Side-chain substitutions in a minibinder against gamma-glutamylaminecyclotransferase

The target is gamma-glutamylaminecyclotransferase from Percomorphaceae, possibly a single domain of the full protein. Its site is built largely from loops and mixes exposed nonpolar side chains with polar and charged ones. The binder is a helical protein of 71 residues.

Target sequence: MARVLFYGTLKKGQPNYHHVLNRNNGNAEFLATAITIQRYPLVIATKDNIPFLLNLPGQGQRVHGELYQVDEKMLKYLDIFESVPNLYQRTVEEVEITEWAGKEEEKPPGRTIDAFVYSTTAYQPSWLSLPTYKSYDSYGDHGLTYVCEED

Starting binder sequence: MEFEELAKKYDYDGIYRFFRMLFRRLYKEGRLTEENIRKALEYVEYSADHPEEYDLDSKKEVKRLVDEFFQ

All structures and binding outcomes described here are computed predictions, and none is measured.

In the starting model, binder helix 1 lies against target T121 and A122, while helix 2 runs past target W127, L87, F81 and I80. Basic binder residues pair with target D48 and E149. The starting design is the first running best.

Variant 1. E4Y/D13W/R20Y places aromatic rings at three charged binder positions. E4 hydrogen-bonds to target Q89 and T121, D13 sits against target T46 and K47, and R20 touches target L87 while forming a salt bridge with E149. Predicted affinity falls sharply. The complex cannot be modelled reliably, so new contacts are unknown. Lost polar pairings and added bulk are both plausible causes.

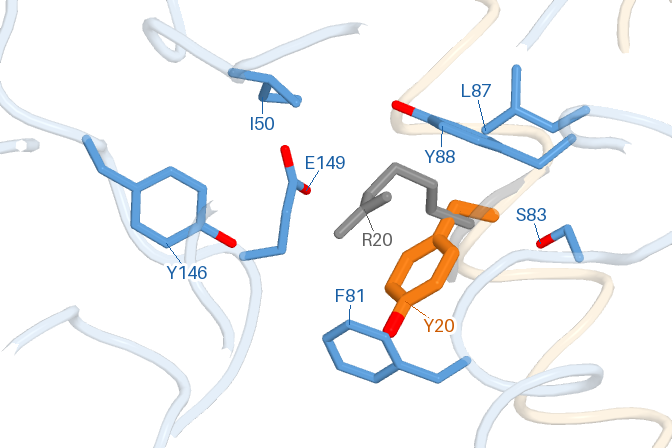
R20Y near target F81, L87, Y88 and E149, with the old side chain in gray, the new one in orange and target residues in blue. In every panel, a dashed line is a polar contact in that particular model; the discussion ignores those that don't recur across predictions.

Variant 2. Y16P/R17K/R24N alters helix 2. Binder Y16 contacts target T46, L87 and W127 and hydrogen-bonds to the A122 backbone, while R17 and R24 form salt bridges with target D48 and E149, respectively. The variant ranks far lower and has no dependable binding geometry. Proline removes a large contact surface and both arginine replacements shorten the reach, but their effects cannot be separated.

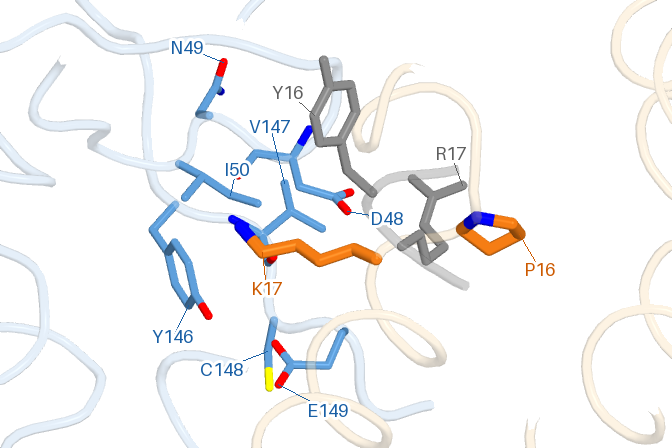
Y16P/R17K laid onto the earlier design's pose, with target D48, I50 and E149.

Variant 3. R24H/K59L replaces two binder residues that meet target E149. R24 also rests on target F81, and K59 hydrogen-bonds to the backbone of target C148 and E150. The result is much inferior by the score, and the binder's placement is uncertain. Removing two positive charges beside an acidic stretch of the target may be responsible.

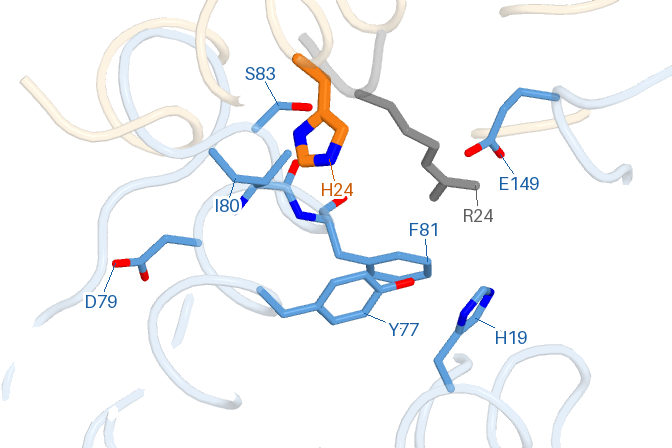
R24H laid onto the earlier design's pose, with target I80, F81 and E149.

Variant 4. A7K/I37V/D57I changes binder contacts with target A122, P85 and K47, respectively, the last a salt bridge. Predicted affinity falls steeply, and no reliable complex emerges. Lysine may fit poorly where alanine lies close to the target, and isoleucine cannot replace the ion pair.

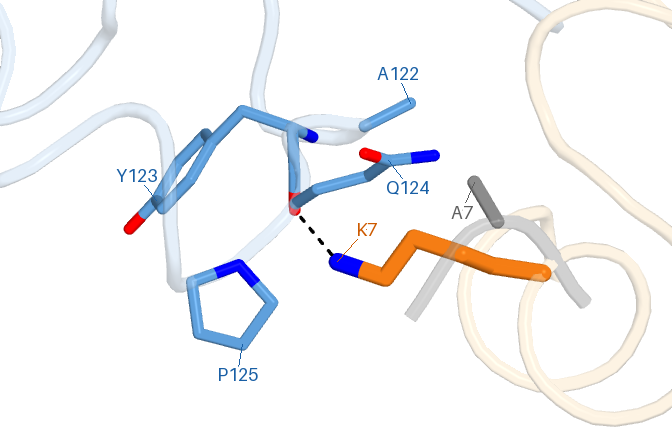
A7K beside target A122, Y123, Q124 and P125.

Variant 5. In R17Q/L32R/I37L, the original binder residues pair with target D48, touch I80 and touch P85, respectively. This variant ranks far below the running best, without a trustworthy pose. Neutralizing the partner of D48 and putting a charge beside nonpolar I80 could each be costly.

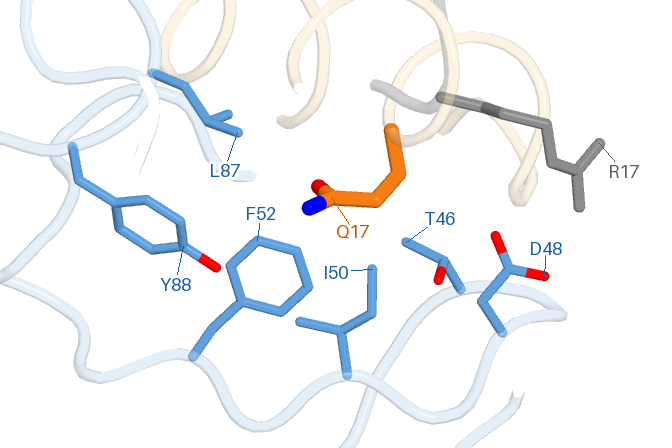
R17Q laid onto the earlier design's pose, with target T46, D48 and I50.

Variant 6. E4Q/Y27R replaces the binder glutamate bonded to target Q89 and T121 and the tyrosine resting on target I80. Predicted affinity falls. Q4 keeps the hydrogen bond to T121 but not to Q89. R27 still reaches I80, while binder R24 leaves target F81. Arginine may cover this nonpolar patch less well than a ring does, though either substitution could account for the decline.

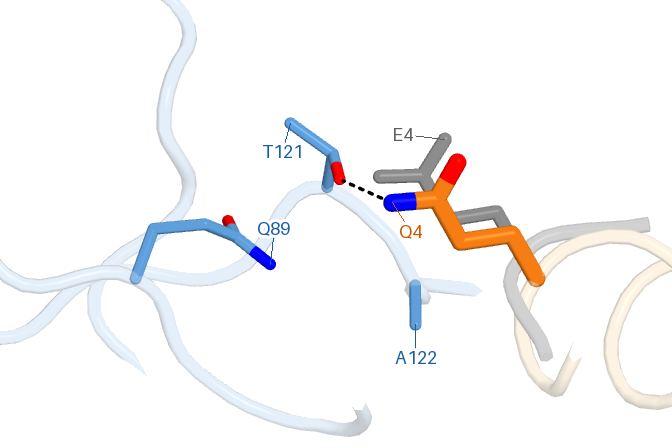
E4Q with target Q89, T121 and A122.

Variant 7. Y16P/F23Y/R24Q changes binder Y16, which spans target T46, L87 and W127, along with F23, which lies on S83 and N86, and R24, which meets F81 and E149. The rank is about unchanged, so the starting design stays. P16 only grazes L87. However, Y23 contacts target I80 and S83 and hydrogen-bonds to the V84 backbone, while binder Q24 and R20 both bond to the target F81 backbone. These gains may offset the losses. Proline at 16 is therefore unlikely to explain variant 2 by itself.

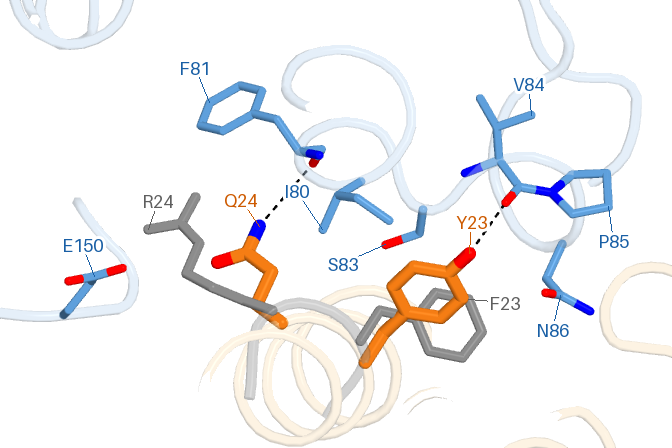
F23Y/R24Q with target I80, F81, S83 and V84.

Variant 8. M21K/F23M/K59Q replaces binder M21 and K59, both against target E149, and F23, against target S83 and N86. Predicted affinity holds roughly level, and nothing is carried forward. K21 and M23 make only marginal contact, and Q59 hydrogen-bonds to the E149 backbone. Binder Y12 takes over contacts with target T46 and A122 from Y16, which may compensate. A charge at 59 appears dispensable in this setting.

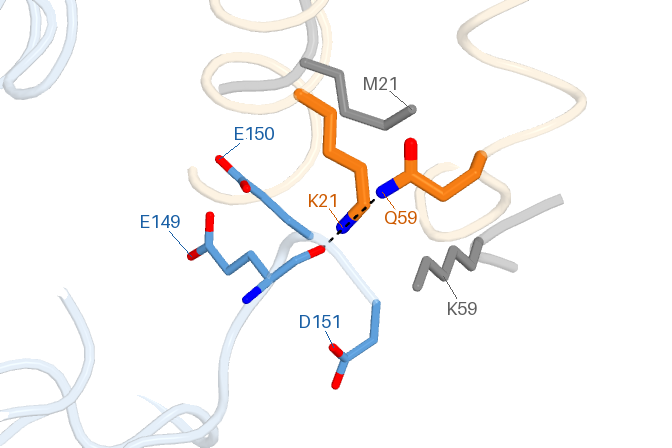
K59Q/M21K near target E149, E150 and D151, with the old binder laid onto the new pose.

Variant 9. F3L/Y27E/D57E alters binder F3, which touches target N86, L87 and A122, along with Y27 on target I80 and D57, the partner of target K47. The variant is far inferior by the score, and its pose is unresolved. As in variant 6, a charge replaces the ring beside I80, a plausible liability that is again not isolated.

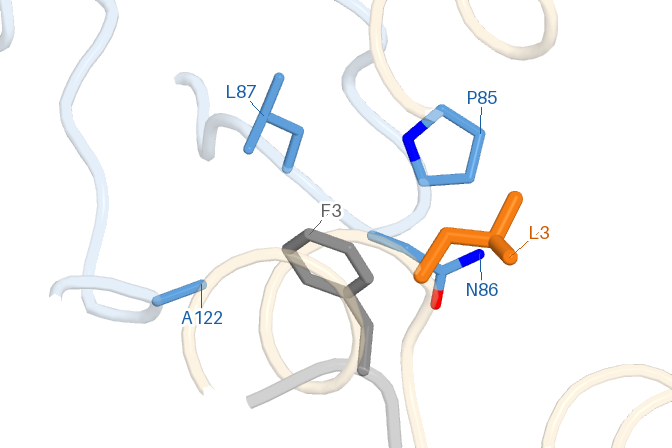
F3L laid onto the earlier design's pose, with target N86, L87 and A122.

Variant 10. F3V/I15L shrinks the binder side chain facing target N86, L87 and A122 and changes I15, which has no persistent target contact. Predicted affinity rises, and this becomes the running best. V3 retains N86 and A122, and L15 makes no lasting contact. Elsewhere, binder Y16 gains target F52, and F23 shifts from target N86 to I80. Helix 2 may settle better onto nonpolar surface, through either substitution or both.

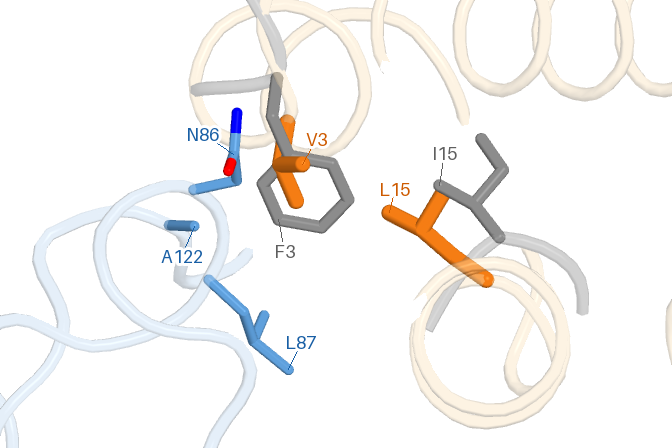
F3V/I15L with target N86, L87 and A122.

Variant 11. V3F/E4A/F23Y is made on variant 10, where binder V3 touches target N86 and A122, E4 hydrogen-bonds to T121, and F23 lies on I80 and S83. It ranks higher and is carried forward, with L15 retained. F3 contacts L87 and A122, and A4 rests on A122. The new hydroxyl-bearing Y23 bonds to the target V84 backbone, as in variant 7, which may contribute. Neither valine at 3 nor a hydrogen bond from position 4 appears essential.

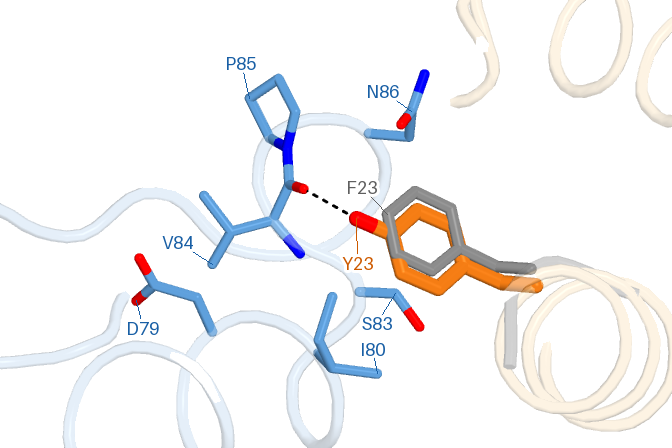
F23Y with target I80, S83, V84 and N86.

Variant 12. E2S/A7L/R24E changes binder E2, which brushes target N86, and A7, which brushes A122 and Q124. It also reverses the charge of R24, which engages target F81 and E149. Predicted affinity falls far below that of variant 11. L7 gains contact with target A122, Y123 and Q124, but S2 and E24 hold no stable contacts, and binder D13 leaves target T46 and K47. E149 probably repels the new glutamate, and the larger leucine may displace the neighboring binder loop.

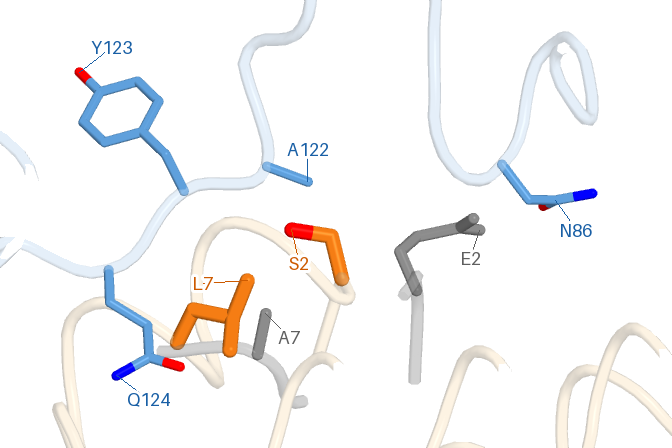
A7L/E2S with target N86, A122, Y123 and Q124.

Variant 13. D13P/F19Y replaces binder D13, which contacts target T46 and hydrogen-bonds to the K47 backbone, and F19, which lies on target N86. The variant ranks much lower. Y19 adds a hydrogen bond to N86, but P13 keeps only T46, and the salt bridge from binder D57 to target K47 disappears. Losing both links to K47 may outweigh the new bond.

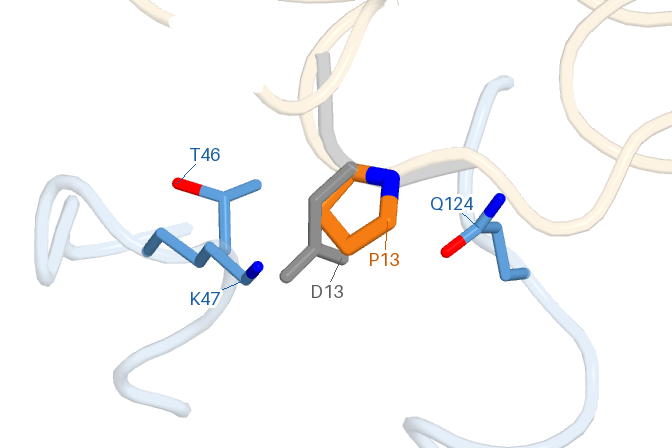
D13P with target T46, K47 and Q124.

Variant 14. K8L/Y16F/F19K alters binder K8, which skims target T121, Y123 and P125, and F19, which rests on N86. It also removes the hydroxyl from Y16, a residue bonded to the target A122 backbone. The variant is markedly inferior by the score. L8 contacts A122 and Y123, and K19 bonds to target S83. F16 keeps target T46, L87 and W127 but loses F52, Q124 and the hydrogen bond, while binder R20 leaves L87. A less complete fit around position 16 is one possible cause.

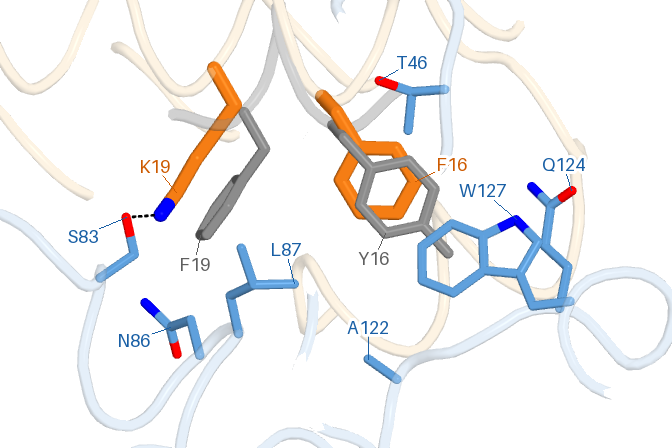
Y16F/F19K with target S83, N86, L87, A122 and W127.

Variant 15. F3V/Y16W/Y23F is made on variant 11. There, binder F3 touches target L87 and A122, Y16 lies among F52, L87 and W127 and bonds to the A122 backbone, and Y23 bonds to the V84 backbone. Predicted affinity rises, giving a new running best. W16 contacts target F52, L87, Y88, T120 and W127. V3 and F23 both meet N86 and L87, and binder K8 engages target Y123. The gain comes despite the loss of both backbone bonds and the salt bridge from binder R24 to target E149. The larger indole plausibly fills the aromatic pocket better, although no variant tests it alone.

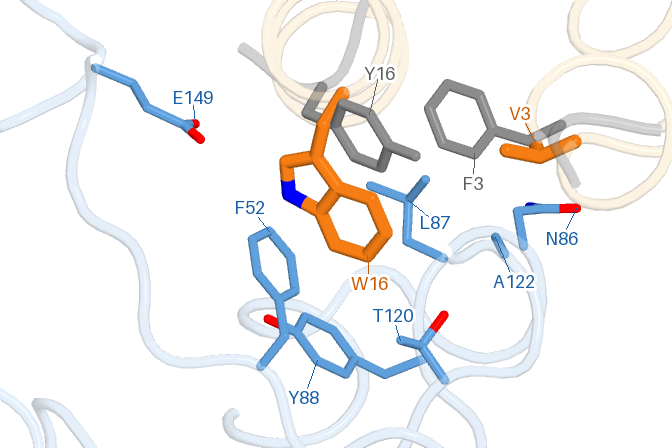
Y16W/F3V with target F52, L87, Y88, T120 and A122.

Variant 16. A4E/D13E/W16F replaces binder A4, against target T121 and A122, D13, against T46 and K47, and W16, in the aromatic pocket. It ranks far lower, and the model cannot place the binder with confidence. Phenylalanine may underfill the pocket, and the longer glutamate at 13 may fit poorly against K47. E4 is a less obvious culprit, since variant 10 carries it.

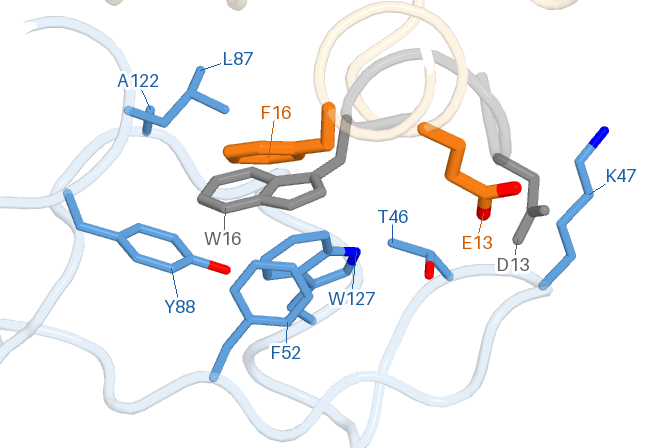
W16F/D13E with target T46, K47, F52, L87, Y88 and W127.

Variant 15 is the best design overall. It carries F3V/E4A/I15L/Y16W relative to the start, ranks far higher, and has a confidently predicted interface.

Final binder sequence: MEVAELAKKYDYDGLWRFFRMLFRRLYKEGRLTEENIRKALEYVEYSADHPEEYDLDSKKEVKRLVDEFFQ

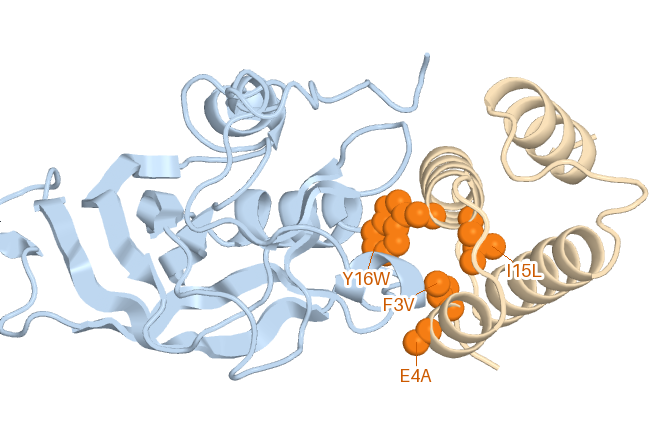
The final complex, with the target in pale blue, the binder in pale orange and side chains that differ from the start as orange spheres.

Because every variant combines substitutions, the preferences of this target are inferences. The predictions favor a large aromatic at binder position 16, with tryptophan reaching target F52, L87, Y88, T120 and W127. Around it, they favor nonpolar cover of target L87 and A122: valine or phenylalanine at 3 and small alanines at 4 and 7. Phenylalanine or tyrosine suits position 23, and tyrosine at 27 covers target I80. In the final model, L15 lies against target Q124.

At the polar rim, the predictions favor keeping binder D13 against target T46 and K47 and binder R17 paired with target D48. Binder residues 10 to 12 hydrogen-bond to target Q124, and R24 bonds to the target F81 backbone. Salt bridges to target E149 appear optional.

The substitutions to avoid are those seen only in lower-ranking variants, notably larger residues at 7, replacements of D13, R17 or F19, phenylalanine at 16, glutamate at 24 and a charge at 27. Additional hydrogen bonds alone do not ensure higher predicted affinity.